# Side-chain replacements in a minibinder against NAD(P)H dehydrogenase

The target is NAD(P)H dehydrogenase from Eubacteriaceae.

Target sequence: MMKNLLFVNACVRGSESRTKKLCDEFIKWLNNKEEYQIDECNLECEKITPMKSESLIRRNQLLEVEKYTDEMFIYAKKFAEADSIVVGAPYWDLSFPALIKVYFEAVSVCGITFQYGADGIPMGMCHAEKLYYVTSCGGFIGNFNFGYDYIKGLSMLYGIKNTEMIAAEGLDIIGMDVDAQMSKALERTKKL

Starting binder sequence: GKRREIKVEHEGKDKALLSFVEKLRAALLFGLFRVTEKLLREFAGIDKELAERAIKANRDENIEKLAELVREIAKVFAKRGIKMKVEIVEN

The two are predicted to dock like this:
């Protein structure tokens, strides 16, 4: 069975997104190492909305009556079933774009991406062993990357053993060689 | 639509086995093929031949055979104090 790679694409600037270019290069490299069927989830194009009281009630009702085939669960099922995951998001406000949070609200479903054990402690359900968080920054990230910290925490909840970050920094600094910075970010990951 | 899934109900006292059965129950109920395969590979530590047969049935999408093999897994867990009830349902 061919492995699949889920590309969670929050690179809202499309073809002009440097984070998107970094993702494309990294996914190409991964695909050269091991053949993947690429499943892209472009969050700009998806019909996802923040979890509110009505949507939470509806999700609970669907789970209670065991209606697991509802379209609401598609994102969680695809995430749980992925062999490898790449999350692409620019570095915004010490974090990621809001669409990432909205997406993961749809993904975090008890019984699909995590489950409670008999002791009340959550156990991961996800199939993937690796998640890559790919980001880029006009300046430097410094000491705070709450976007990566959030993704790393969720990876642990989901049972994904290995989480790595690929970050290209300094892309808007006058005199900086953008291509060199992006290549440098990729080379660090390729050596692992 | 008219998707068929395997529903498992369980009870018992062994926390580690209950946690495994709860994950298997959820994976089967939600139709998570790759998650189910991973769990069946973990079960191979208890009964390798039964695990390999269940993995094959899962890959073949043979729900009747998979349910039969999950019932055989249930017999293995029954000797360890876990009661499981297995049925095919439409969702």
């Amino acid at each position: 069975m061919m492995k699949n790679l889920l590309f969670v694409n929050a690179c809202v600037r499309g073809s002009e997104s440097r984070t998107k270019k970094l993702c494309d290069e990294f996914i190409k490299w991964l695909n050269n190492k091991e053949e993947y069927q690429i499943d892209e989830c472009n969050l700009e194009c998806e019909k996802i909305t923040p979890m509110k009281s009505e949507s939470l009630i509806r999700r609970n009702q669907l789970l209670e009556v065991e209606k697991y085939t509802d379209e609401m669960f598609i994102y969680a099922k695809k995430f749980a079933e992925a062999d490898s995951i790449v999350v692409g998001a620019p570095y915004w406000d010490l974090s990621f774009p809001a669409l990432i949070k909205v997406y993961f609200e749809a993904v975090s479903v008890c019984g699909i991406t995590f489950q409670y054990g008999a002791d009340g402690i959550p156990m991961g359900m996800c199939h993937a062993e690796k998640l890559y968080y790919v980001t880029s920054c006009g300046g430097f990230i410094g000491n705070f990357n709450f976007g990566y910290d959030y993704i790393k925490g969720l990876s642990m909840l989901y049972g994904i053993k290995n989480t790595e970050m690929i970050a290209a920094e300094g892309l808007d600094i006058i005199g900086m060689d953008v291509d060199a910075q992006m290549s440098k970010a990729l080379e660090r990951t390729k050596k692992l | 639509g008219k998707r068929r899934e395997i529903k498992v109900e369980h009870e018992g006292k062994d926390k580690a086995l209950l946690s495994f059965v709860e994950k298997l129950r959820a994976a089967l109920l939600f139709g998570l093929f790759r998650v189910t395969e991973k769990l069946l590979r973990e079960f191979a530590g208890i009964d390798k031949e039964l695990a390999e047969r269940a993995i094959k049935a899962n890959r073949d999408e043979n729900i009747e055979k998979l349910a039969e093999l999950v019932r055989e897994i249930a017999k293995v867990f029954a000797k360890r104090g876990i009661k499981m009830k297995v049925e095919i349902v439409e969702n």

All structures and binding outcomes described here are computed, not measured.

(1) The first trial puts asparagine in place of the binder's Ser19, a first-helix residue resting against target Met123. The predicted effect is a tighter hold on the target. Asn19 keeps that contact, adds target Gly117 and hydrogen-bonds to the backbone of target Ala118, probably because its amide reaches farther than a hydroxyl. This variant becomes the template, the best design so far, on which the next trial builds.

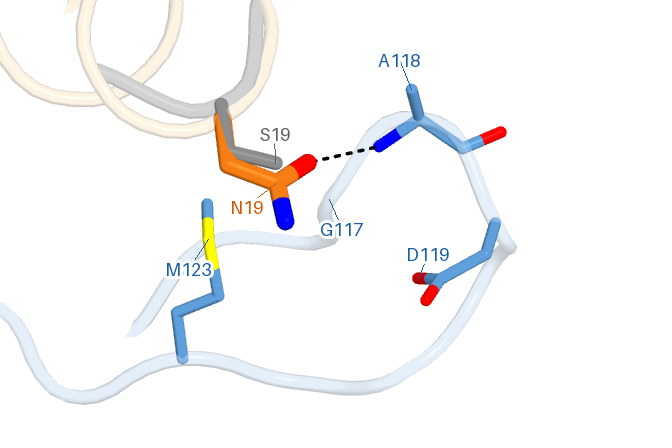
Asparagine (orange) in place of Ser19 (gray), with target Gly117, Ala118, Asp119 and Met123 in blue. Here and below, any dashes link polar atoms that lie close in one sampled model; the text goes by what most predictions agree on, which may be fewer bonds.

(2) Tyrosine in place of Asn19, which binds the target's Ala118 backbone, is paired with isoleucine in place of Ala27, which grazes target Met125. The prediction is a large regression from the template. No reliable pose emerges, so crowding by either larger side chain remains a conjecture.

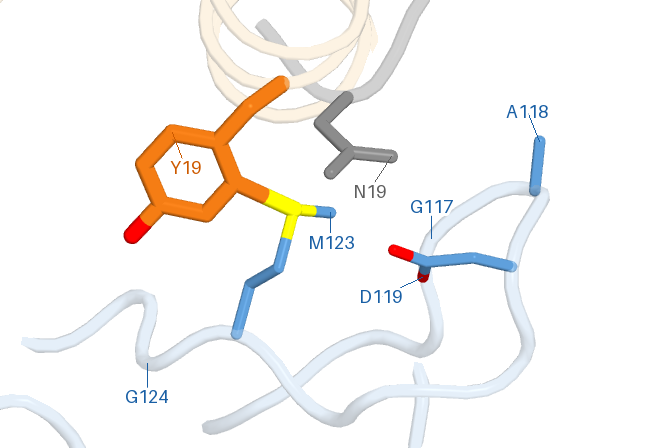
Tyrosine in place of Asn19, near target Gly117, Ala118, Asp119 and Met123.

(3) Methionine in place of Lys23, which lies against target Met123 and Met125, accompanies phenylalanine in place of Ala27, beside target Met125. As a result, much predicted affinity is lost. The binder cannot be placed confidently. This trial and the last both enlarge position 27, hinting at limited room, but neither isolates it.

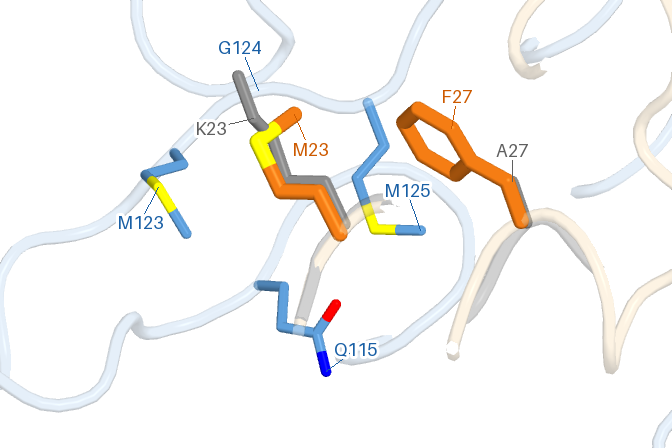
Methionine in place of Lys23 and phenylalanine in place of Ala27, near target Met123 and Met125.

(4) Leucine goes in place of Ala26, which touches target Gly111, and proline in place of Phe33, whose backbone hydrogen-bonds to target Glu81. The variant's predicted affinity increases, and both replacements enter the template. Leu26 reaches target Gly111, Gln115 and Met125, while Pro33 rests on Glu81 without the hydrogen bond. The salt bridge to target Glu66 passes from binder Lys7 to Arg25. Leucine may fill a gap and proline may steady the start of the second helix, but their contributions cannot be separated.

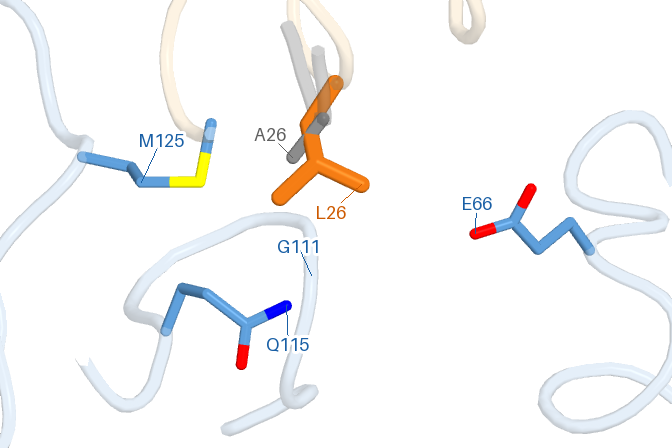
Leucine in place of Ala26, with target Glu66, Gly111, Gln115 and Met125.

(5) Valine stands in place of Phe30, which meets target Tyr68, Gly111 and Ile112 from late in the first helix. The modeled complex suggests much tighter binding, and Val30 joins the template. It contacts target Tyr68, Lys77 and Ile112, while binder Leu26 gains contact with Tyr68 and binder Glu22 with target Gln115. A smaller hydrophobic group plausibly lets the whole helix seat better.

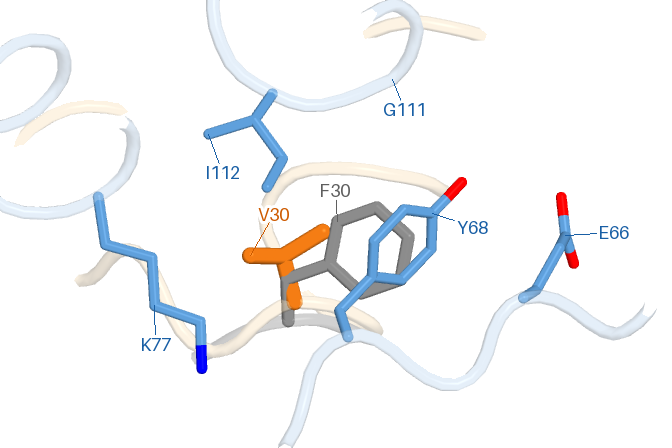
Valine in place of Phe30, with target Tyr68, Lys77, Gly111 and Ile112.

(6) The replacement is arginine in place of Lys38, a second-helix residue leaning on target His127. The predicted hold is neither tighter nor looser, so lysine stays. Arg38 keeps the contact and adds hydrogen bonds to the backbone of target Met125 and Cys126, which may merely replace bonds to water.

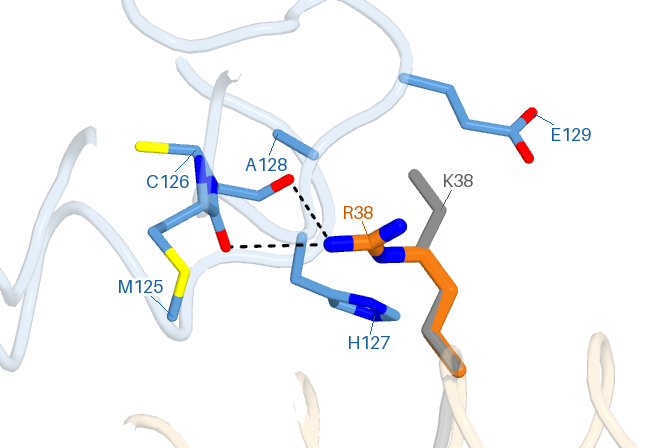
Arginine in place of Lys38, with target Met125, Cys126 and His127.

(7) Asparagine in place of Lys38 alters the same contact with target His127. The prediction shows essentially no change from the template, which is retained. Asn38 touches that histidine and hydrogen-bonds to its backbone and side chain. The position seems to accept varied polar residues without rewarding extra bonds.

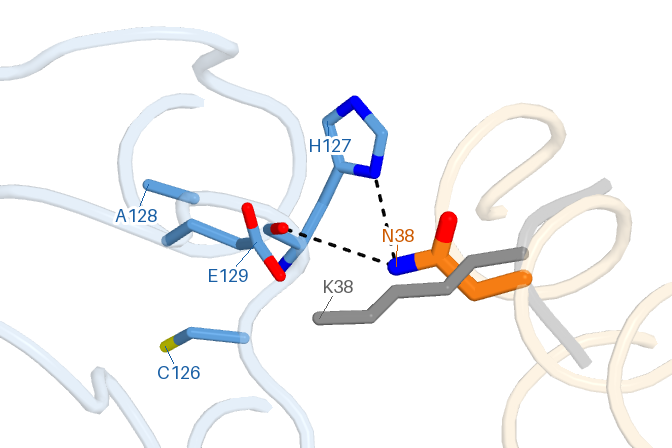
Asparagine in place of Lys38, with target Cys126, His127 and Ala128.

(8) Alanine goes in place of Lys23, the neighbor of target Met123 and Met125. Predicted affinity is lost as a result. Ala23 only brushes target Gln115 and Met125, and binder Glu22 and Leu18 lose target Gln115 and Ala118, respectively. Lysine's long hydrocarbon stem probably supplies packing against the methionines that a methyl group cannot.

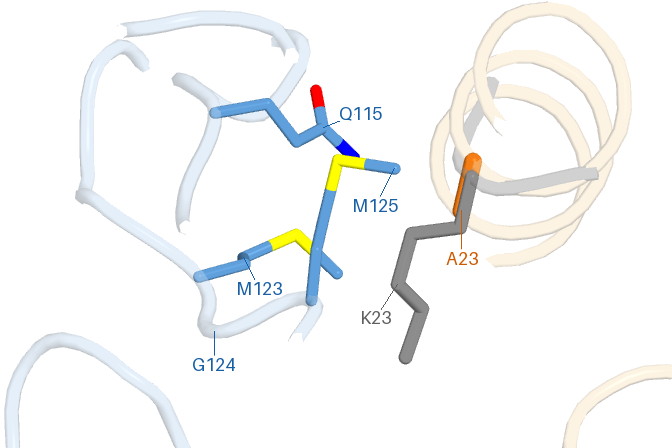
Alanine in place of Lys23, with target Gln115, Met123 and Met125.

(9) This trial puts phenylalanine in place of Leu32, a loop residue touching target Lys77 and Glu81. The variant's computed affinity decreases sharply. Phe32 adds target Ala80 and Ile112, but binder Val35 and Val30 lose those same partners, suggesting that the ring displaces its neighbors.

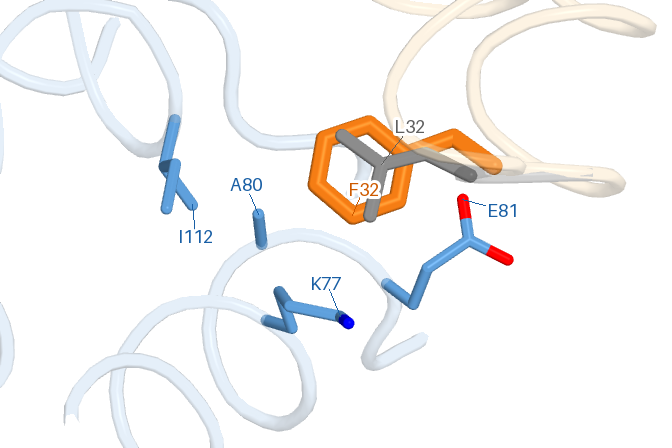
Phenylalanine in place of Leu32, with target Lys77, Ala80, Glu81 and Ile112.

(10) Leucine in place of Asn19, the partner of target Ala118, comes with tyrosine in place of Val30, which contacts target Tyr68, Lys77 and Ile112. The modeled complex suggests much looser binding. Leu19 cannot make the side-chain hydrogen bond, Tyr30 reverts to the contacts of Phe30, and binder Glu22 loses its bond to target Gln115. A penalty for the ring would agree with trial 5, although either replacement may contribute.

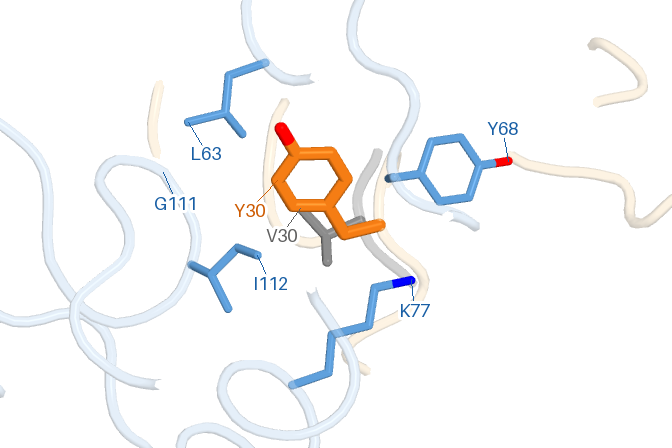
Tyrosine in place of Val30, with target Tyr68, Lys77, Gly111 and Ile112.

(11) Arginine goes in place of Val35, which touches target Ala80 and bonds through its backbone to target Glu81, and glutamate in place of Ala78, off the interface in the fourth helix. The expected hold is looser. Arg35 keeps the backbone bond but leaves Ala80, touching target Met125 and hydrogen-bonding to target Gly124. Binder Glu78 makes no lasting contact, so lost valine packing is the likelier, though unisolated, cause.

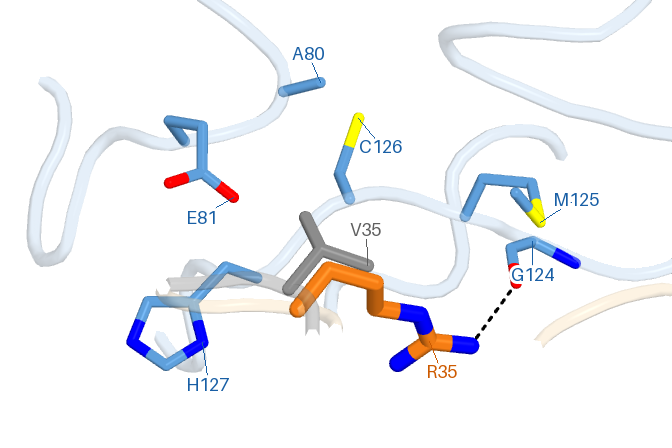
Arginine in place of Val35, with target Ala80, Glu81, Gly124 and Met125.

(12) Valine in place of Leu18 shortens a first-helix side chain resting on target Ala118. The prediction is an improvement on the template, and Val18 is carried forward. It scarcely reaches Ala118, and binder Leu26 loses target Met125, so the contacts do not explain the gain.

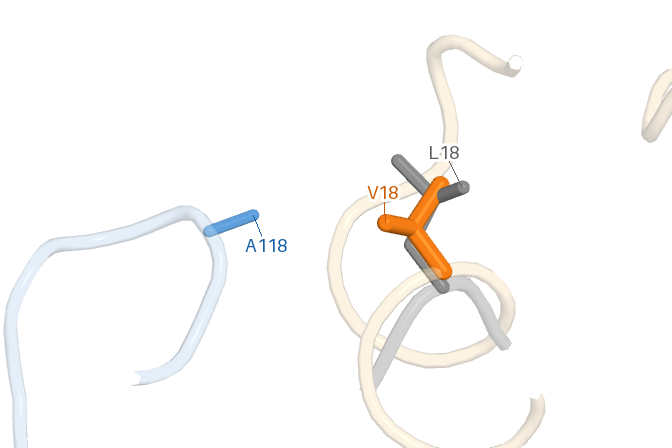
Valine in place of Leu18, beside target Ala118.

(13) Glutamate in place of Arg59 reverses a third-helix charge in marginal contact with target Met1. Predicted affinity is neither gained nor lost, and the template stands. Glu59 has no persistent target partner, so the position is probably too peripheral to matter.

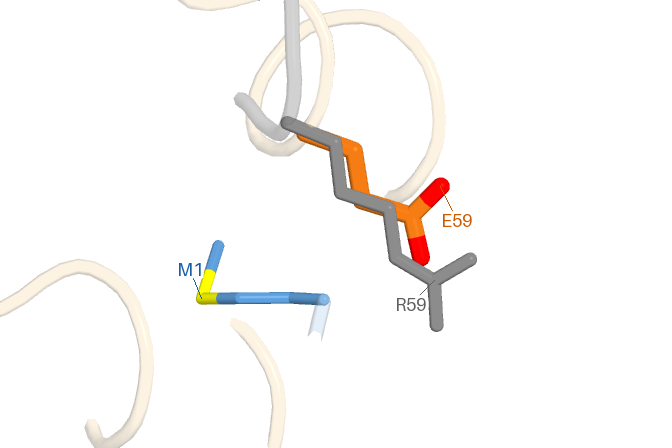
Glutamate in place of Arg59, with target Met1.

(14) Arginine in place of Asn19, which bonds to target Ala118, is combined with valine in place of Leu29, which lies against target Glu66 and Tyr68. The variant's predicted affinity falls steeply. Arg19 trades the Ala118 bond for a salt bridge with target Asp119 and a bond to the backbone of target Pro122. Val29 keeps both partners, but binder Glu22 loses its bond to target Gln115, and binder Leu26 loses target Tyr68. Either replacement may unseat the helix.

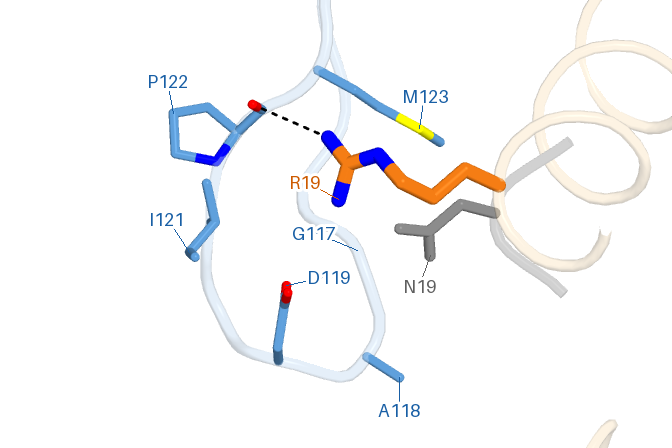
Arginine in place of Asn19, with target Ala118, Asp119, Pro122 and Met123.

(15) Isoleucine goes in place of Leu29, next to target Glu66 and Tyr68, and leucine in place of Ala54, off the interface in the third helix. The modeled complex suggests weaker binding. Ile29 keeps only Tyr68, and binder Glu22 again loses its hydrogen bond. Branching near the backbone may suit position 29 poorly, though Leu54, still without a steady contact, could act indirectly.

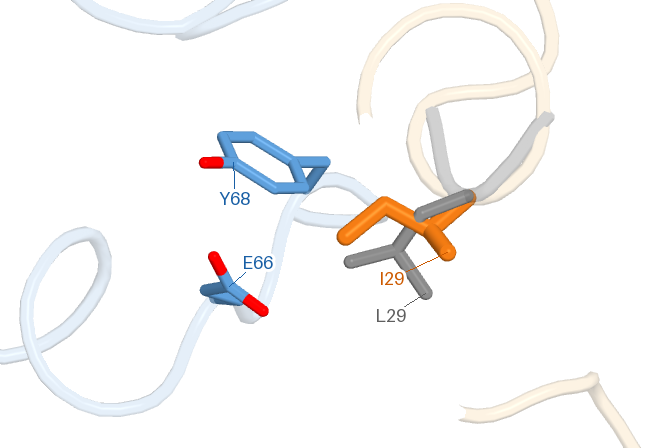
Isoleucine in place of Leu29, with target Glu66 and Tyr68.

(16) The replacement is tryptophan in place of Lys23, which spans target Met123 and Met125. The predicted hold is far looser. Trp23 retains only Met125, while binder Glu22 loses Met123 and its bond to target Gln115. Together with the alanine result, this suggests a need for a long but slender side chain.

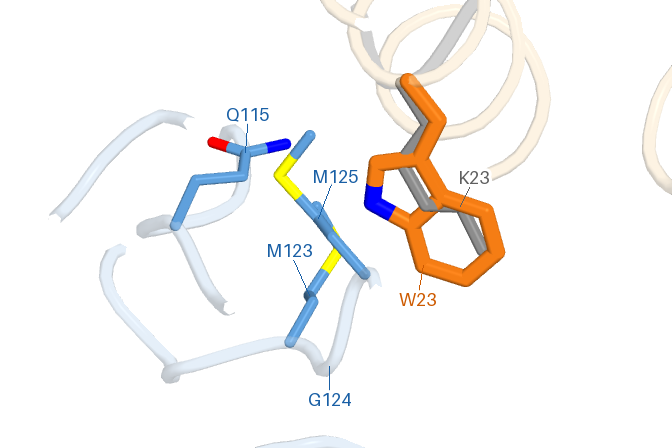
Tryptophan in place of Lys23, with target Gln115, Met123 and Met125.

(17) Tyrosine in place of Ala27, at the edge of target Met125, accompanies methionine in place of Arg34. That arginine touches target Met1, Glu81 and His127, bonds to the backbone of target Met2 and forms a salt bridge with target Asp83. The prediction is a regression from the template. Met34 preserves the packing but loses the Met2 and Asp83 links, while Tyr27 packs and hydrogen-bonds with Met125 as binder Lys23 loses it. Either the missing polar links or this competition could be responsible.

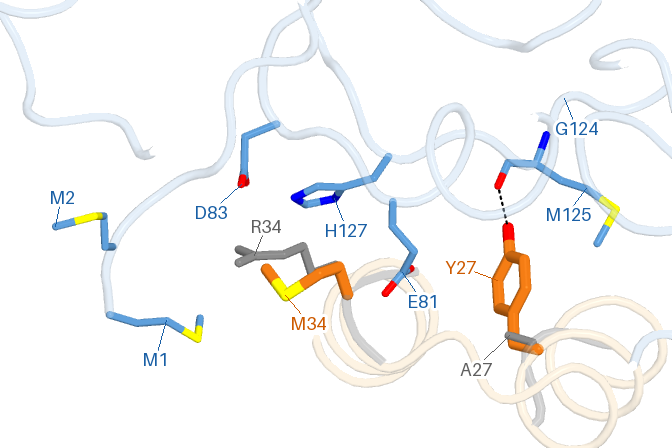
Methionine in place of Arg34 and tyrosine in place of Ala27, with target Met2, Glu81, Asp83 and Met125.

The best design overall is the template from trial 12, which carries Val18, Asn19, Leu26, Val30 and Pro33. Its interface is confidently modeled, and it is predicted to bind far better than the start.

Final binder sequence: GKRREIKVEHEGKDKALVNFVEKLRLALLVGLPRVTEKLLREFAGIDKELAERAIKANRDENIEKLAELVREIAKVFAKRGIKMKVEIVEN

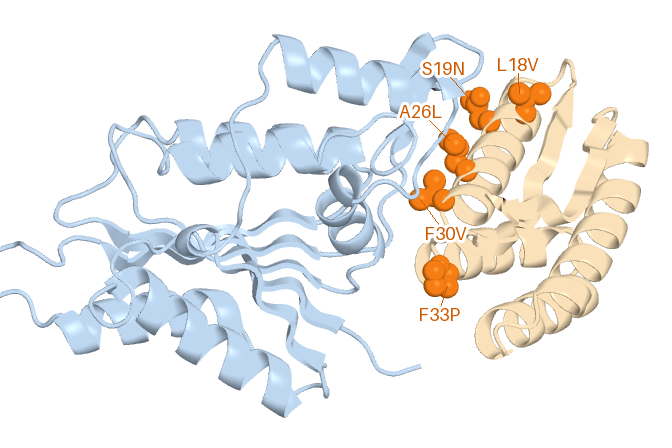
The final complex, with the target pale blue, the binder pale orange and side chains that differ from the start as orange spheres.

The predictions favor a first helix whose side chains fit the target closely. Binder Asn19 supplies an amide for the target's Ala118 backbone, Glu22 a hydrogen bond to target Gln115, and Lys23 a slender stem across target Met123 and Met125. Aliphatic Leu26, Leu29 and especially the compact Val30 gather around target Tyr68, and valine is preferred to leucine at 18 for reasons that remain unclear. Beyond this helix, the favored binder sets Leu32, Pro33 and Val35 against the target helix bearing Lys77, Ala80 and Glu81, with the positive Arg34 paired to target Asp83. Binder positions 38 and 59 tolerate the replacements tried.

The predictions disfavor aromatic rings at binder positions 23, 30 and 32, and truncation at 23. Paired replacements also caution, less firmly, against bulk at 27 and against exchanging Asn19, Leu29, Arg34 or Val35. Added contacts appear to be worth little when they come at the expense of those a neighbor already makes.